Side-chain replacements in a nanobody designed against a plant argininosuccinate lyase C-terminal domain-containing protein

The starting design was a 119-residue nanobody (VHH) that lay across a mostly helical surface of its target, an argininosuccinate lyase C-terminal domain-containing protein from Pentapetalae.

Target, possibly a single domain of the protein: MGDHNSSQASYIHLVHHLIEECIVLNMGKEECMDALFKHANIKPIITSTVWKELEKENKEFFEAYERRREEIATEKETARIIQDLLSRTTI

Starting nanobody: QVQLVESGGGLVQAGGSLRLSCAASGYTSSIVYMGWYRQAPGKERELVAGIITRDDATYYADSVKGRFTISRDNAKNTVYLQMNSLKPEDTAVYYCAAITRRLGLYSYWGQGTQVTVSS

Predicted structure:
Amino acid sequence: MGDHNSSQASYIHLVHHLIEECIVLNMGKEECMDALFKHANIKPIITSTVWKELEKENKEFFEAYERRREEIATEKETARIIQDLLSRTTI
Amino acid sequence: QVQLVESGGGLVQAGGSLRLSCAASGYTSSIVYMGWYRQAPGKERELVAGIITRDDATYYADSVKGRFTISRDNAKNTVYLQMNSLKPEDTAVYYCAAITRRLGLYSYWGQGTQVTVSS
């Protein structure tokens, strides 16, 4: 039986670890793909594939993670809109 | 914030060996990954070997597997690439890279060291 000694298996393991670092930074899949390509020369399709496998194995975590990320994005957009309004209507 | 200094490059005959070193300084506790990359003239830079600092898990490109070994010292501030059974196609500039994680991901690159393998 083949084991984890293949270059492909060790590469997936390396990518998995780097994805975990992106998750600590609250990155989404697209941000992670861009970051790992920029910083480690990892093809985005590889990152996307490993990310999808992690989602399948960790459904509850990724559902909560993406929900939290969506909440943060909404809070930032609301704050931006309010800041724009205040700058135009300063009393 | 992190500086990388490579050493150990040079000219060697095919079948020979070289050991590259990469000394990291500065805010090294945030390093999560170190890797060796190489670029031959007219080719794109490619990953040769990498190491994850959390568990020392390693990766090697197929072209160097079994011939090259990446390792770290006890202080884990220096990374090595032991290159055995060198071939002319290993001729390239070798770069050390590190990725840090703090408030973002950042990458740092050494200046490069030339490795030339004569037939």

With residues numbered sequentially along each chain, the binder's CDR1 placed V32 against target E21 and Y33 against target L14 and L18. In CDR2, I52, R54, D55 and Y59 followed the target from S10 to E20. In CDR3, R101 paired with target E21, while I99, L105 and S107 gathered around target H39. Framework residues Y37, R45 and D62 hydrogen-bonded to target A40, N41 and S7, respectively. All structures and effects described here came from computed predictions, not measurements.

The first mutant carried G104→L in CDR3, and predicted affinity decreased. Glycine and leucine both only grazed target L25, so the added hydrophobic bulk found no real packing. The contacts did not explain the loss.

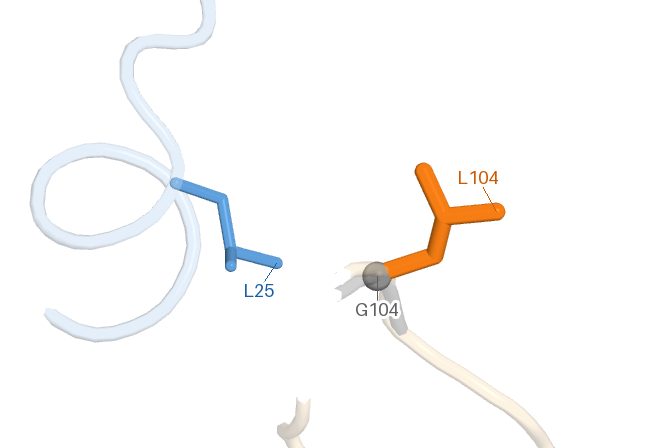
G104→L beside target L25, with the old side chain gray, the new one orange and the target blue. In every panel, a dashed line is a polar contact in that particular model; some don't hold up in repeat predictions, and the text doesn't count them.

I52→L in CDR2 was favored by the calculation and became the parent sequence, the base for further mutants. Isoleucine had rested on target H17 and L18, whereas leucine met L14 and H17. Nearby, binder D55 moved its hydrogen bond from target H17 to H13. The differently branched side chain may have let the loop settle better in this background.

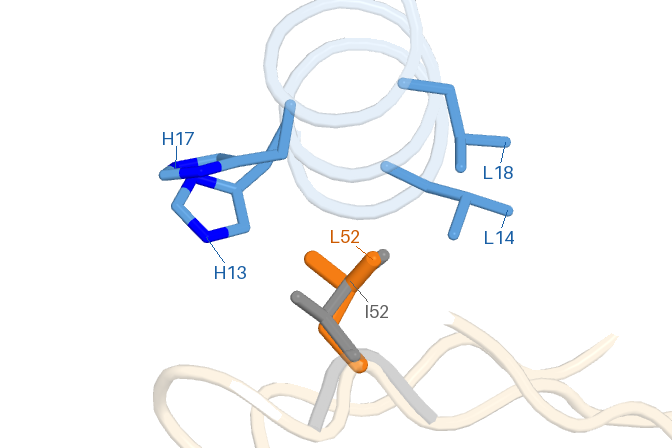
I52→L among target H13, L14, H17 and L18.

With G104→E, predicted affinity increased, and the replacement was carried forward. Glutamate remained at the fringe of target L25, as glycine had, so no new contact accounted for the gain. A polar side chain may suit this peripheral position better than leucine did.

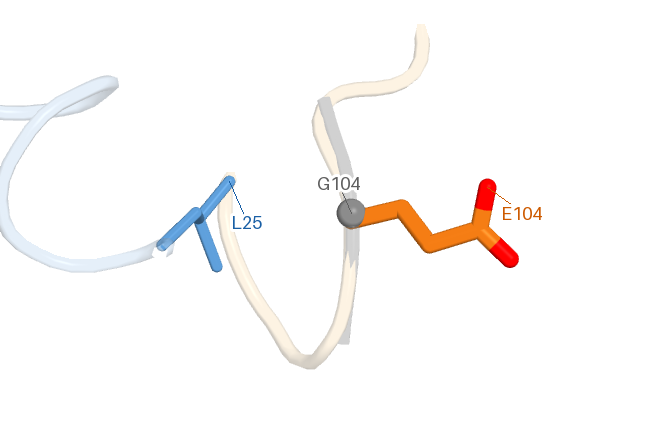
G104→E beside target L25.

R102→L in CDR3 scored about level with the parent sequence and was not kept. Neither side chain did more than brush target L25, and a new contact between binder Y59 and target L14 brought no evident benefit.

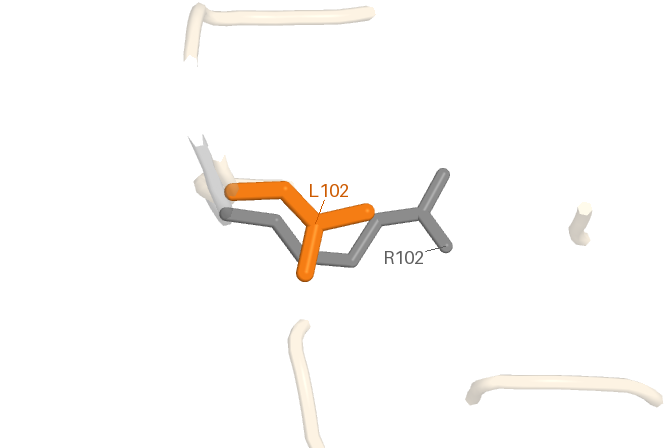
R102→L, with no target residue near enough to be drawn.

The mutant I99→S + L105→N was expected to be a far weaker binder. In the parent sequence, I99 lay against target H39 and A40, while L105 covered target L25 and H39 and bonded to H39 through its backbone. The mutant could not be placed reliably. Polar side chains probably undid this hydrophobic packing, though the two replacements could not be judged separately.

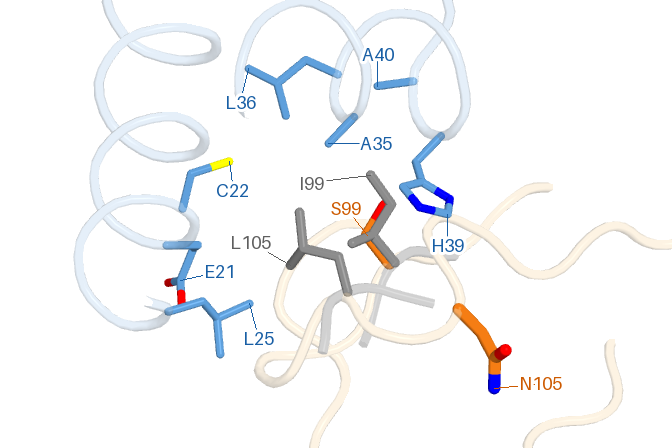
I99→S + L105→N laid onto the earlier design's pose, near target L25, A35, L36, H39 and A40.

For Y33→F + L103→D, the predicted effect was positive, and both entered the parent sequence. Tyrosine had contacted target L14 and L18, while phenylalanine kept only L14. Binder position 103 stayed marginal to target L25, and framework D62 gained a hydrogen bond to target H4. Shedding a hydroxyl beside a leucine could have helped, as could making a peripheral residue polar, but neither replacement was tested alone.

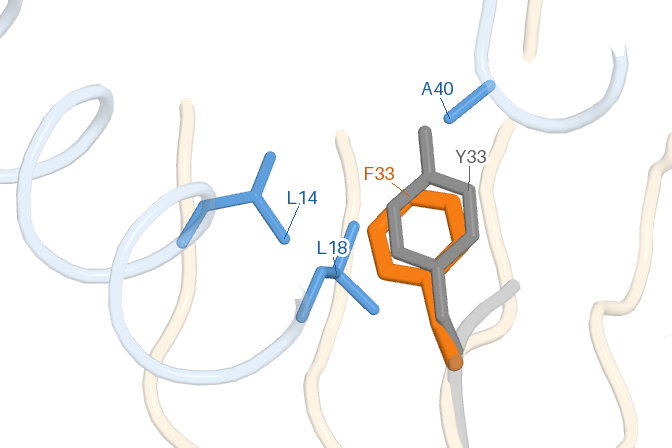
Y33→F with target L14, L18 and A40.

S107→Q in CDR3 scored far below the parent sequence. Serine had nestled against target H39, hydrogen-bonding through both its backbone and its side chain. Glutamine still touched H39 but bonded to that residue's backbone instead. Elsewhere, binder K65 gained a bond to the target N5 backbone, and binder D62 lost target H4. The longer side chain apparently could not reproduce serine's close fit.

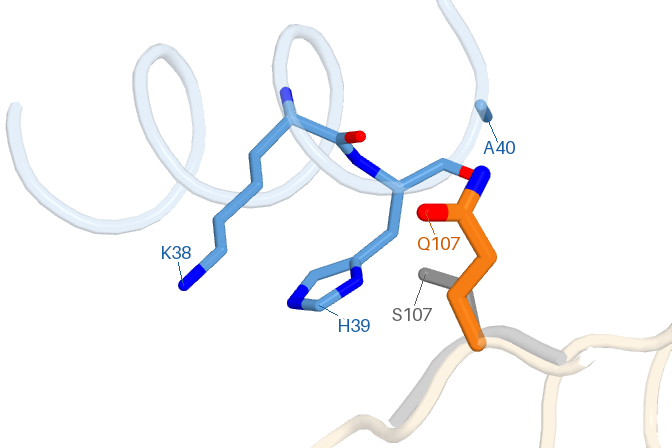
S107→Q with target K38, H39 and A40.

The calculation strongly disfavored R101→W + L105→F. Arginine had run along target E21, V24 and L25, forming a salt bridge with E21. Tryptophan spread over target L18, E21, C22, L25 and L36, while phenylalanine kept leucine's contacts and added target C22, M27 and A35. The salt bridge disappeared, as did the bond from binder D62 to target H4. Broader contact did not compensate, perhaps because charge pairing mattered more or the rings crowded the site.

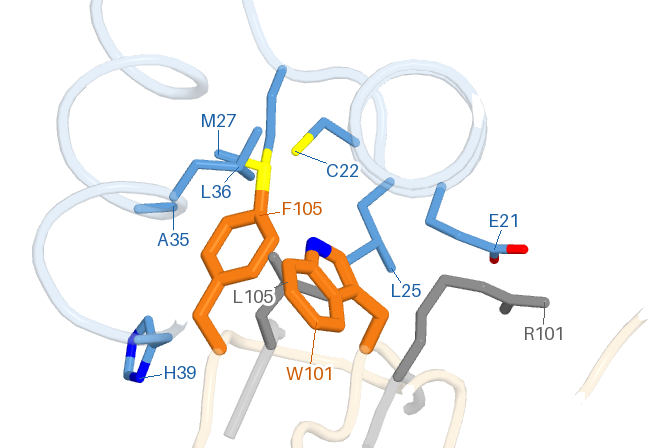
R101→W + L105→F among target E21, C22, L25, M27, A35, L36 and H39.

Predicted affinity decreased sharply with R54→S in CDR2. Arginine had leaned on target H17, hydrogen-bonded to it and formed a salt bridge with target E20. Serine scarcely reached H17, and binder D62 again lost target H4. The position seemed to need arginine's length, its positive charge or both.

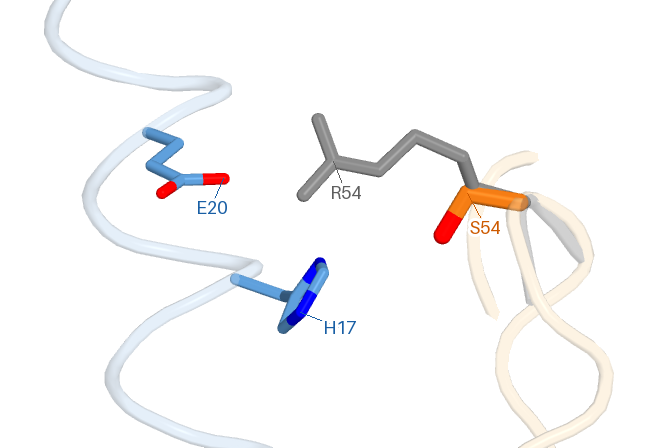
R54→S with target H17 and E20.

I99→L left predicted affinity essentially unchanged, so isoleucine stayed. Leucine retained target H39 and traded A40 for L18. Binder L105 shifted from target L25 to A35, binder Y106 and S107 added contacts with target H39, and binder R101 lost its packing against target E21. These exchanges appeared to cancel out.

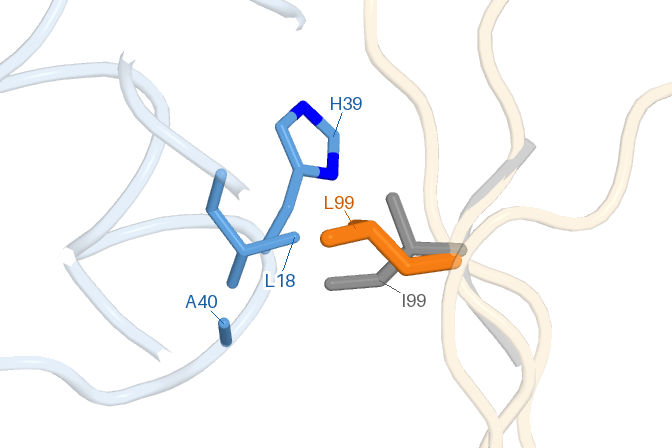
I99→L with target L18, H39 and A40.

The predicted effect of A57→S in CDR2 was neutral, and it was not adopted. Alanine had only skimmed target H13, whereas serine hydrogen-bonded to it. Binder Y59 and D62 added contacts with target S7 and binder K65 with target N5, while the bond to target H4 was lost. A new hydrogen bond may yield little when its partners must give up water to form it.

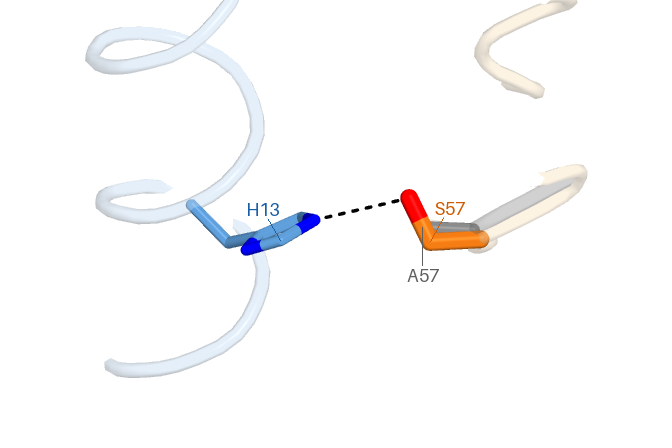
A57→S beside target H13.

D55→N scored alongside the parent sequence, which kept its aspartate. The hydrogen bond to target H13 gave way to glancing contact with H13 and H17. Binder Y59 gained packing against target S7, and binder D62 lost target H4. Neither lost bond seemed essential, making the H4 bond an unlikely cause of the large decreases seen earlier.

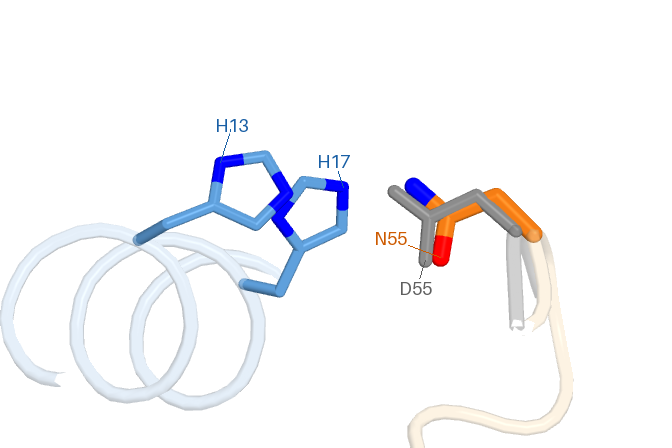
D55→N with target H13 and H17.

The calculation was indifferent to E104→A, and glutamate was retained. Both residues sat at the edge of target L25. Since alanine served equally well, the earlier gain at this position probably did not depend on charge or polarity. Replacing a flexible glycine may have steadied the loop, although that would not explain why leucine fared worse.

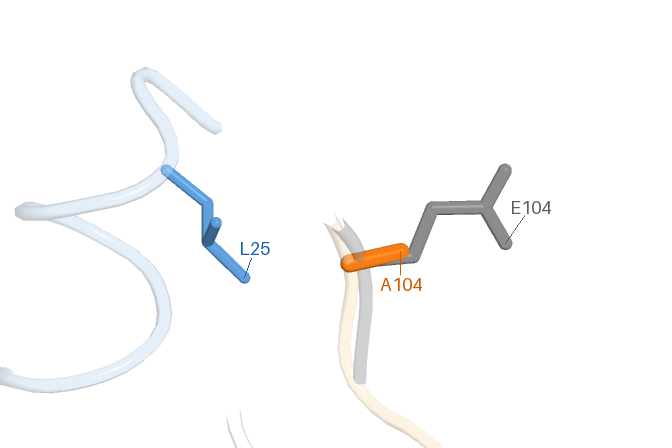
E104→A beside target L25.

The reversion L52→I made no appreciable difference to predicted affinity, and leucine remained. Isoleucine now contacted target L14 and H17 just as leucine did, rather than H17 and L18 as at the start. Leucine's earlier advantage may therefore have depended on the surrounding sequence.

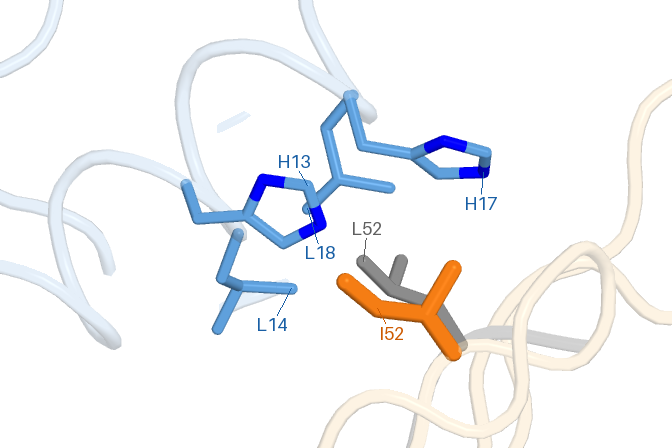
L52→I among target H13, L14, H17 and L18.

R101→Y + R102→V had a large negative predicted effect. The mutant had no dependable placement, so its contacts could not be read. Binder R102 had been peripheral and had tolerated leucine, which made the loss of R101 and its salt bridge to target E21 the likelier cause, though this pair did not isolate it.

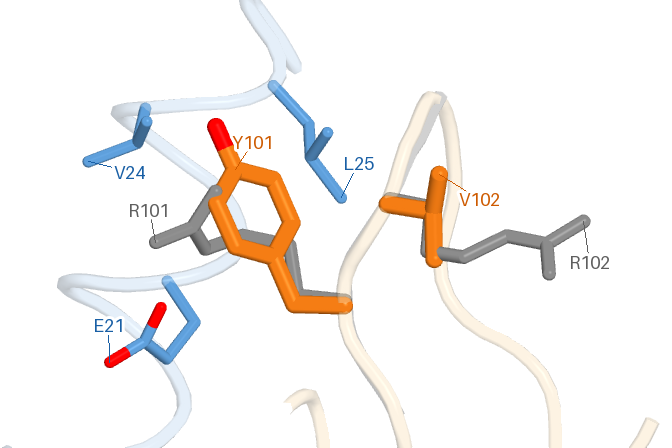
R101→Y + R102→V with target E21, V24 and L25.

With R54→E, the nanobody was expected to be a much weaker binder. Its position on the target became uncertain. The replacement removed the arginine that had engaged target H17 and E20, and glutamate would presumably have repelled E20. Together with the serine mutant, this pointed to a need for a long, positive side chain.

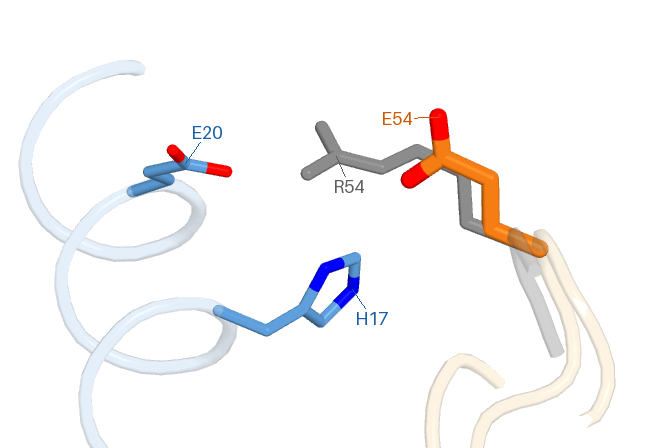
R54→E with target H17 and E20.

L52→E + R102→L scored below the parent sequence. Glutamate kept contact with target L14 and H17 and added hydrogen bonds to target H13 and the L14 backbone, while binder D55 lost its bond to H13. Position 102 remained marginal to target L25. Because R102→L alone had been neutral in an earlier background, the cost probably came from partly burying a charge at position 52.

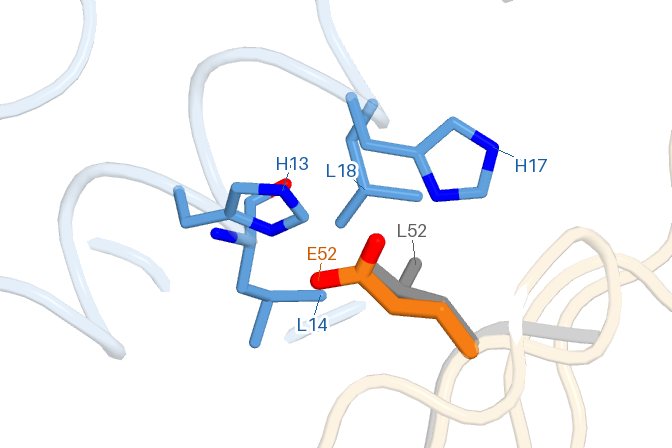
L52→E among target H13, L14, H17 and L18.

The best design overall carried Y33→F + I52→L + L103→D + G104→E. It scored far above the starting nanobody, and its interface was predicted with confidence.

Final nanobody: QVQLVESGGGLVQAGGSLRLSCAASGYTSSIVFMGWYRQAPGKERELVAGILTRDDATYYADSVKGRFTISRDNAKNTVYLQMNSLKPEDTAVYYCAAITRRDELYSYWGQGTQVTVSS

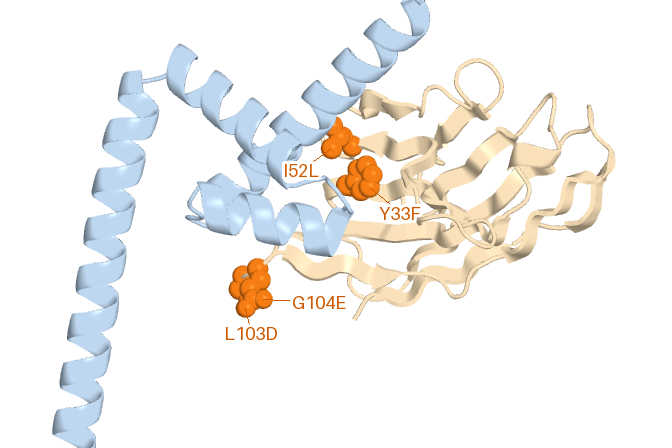
The whole final complex, with the target pale blue, the binder pale orange and side chains that differ from the start as orange spheres.

Taken together, the predictions favored a binder that met the target's acidic E20 and E21 with arginines at positions 54 and 101. The evidence was direct for R54 and came only from paired replacements for R101. Around target H39, they favored aliphatic side chains, with isoleucine or leucine at binder position 99 and leucine at 105, together with a small, hydrogen-bonding serine at 107. Target L14 and H17 suited leucine or isoleucine at binder position 52, with the ring of F33 alongside. Binder V32, Y37, R45, Y59, Y60 and D62 completed the modelled interface but were never varied.

The binder's edge was more forgiving: positions 55, 57 and 102 each tolerated a replacement, and 104 accepted glutamate or alanine. The changes to avoid, as computed, were shortening R54 or reversing its charge, glutamine at 107 and leucine at 104. Paired mutants also argued against aromatic rings at 101, polar residues at 99 and 105 together, and an acid at 52.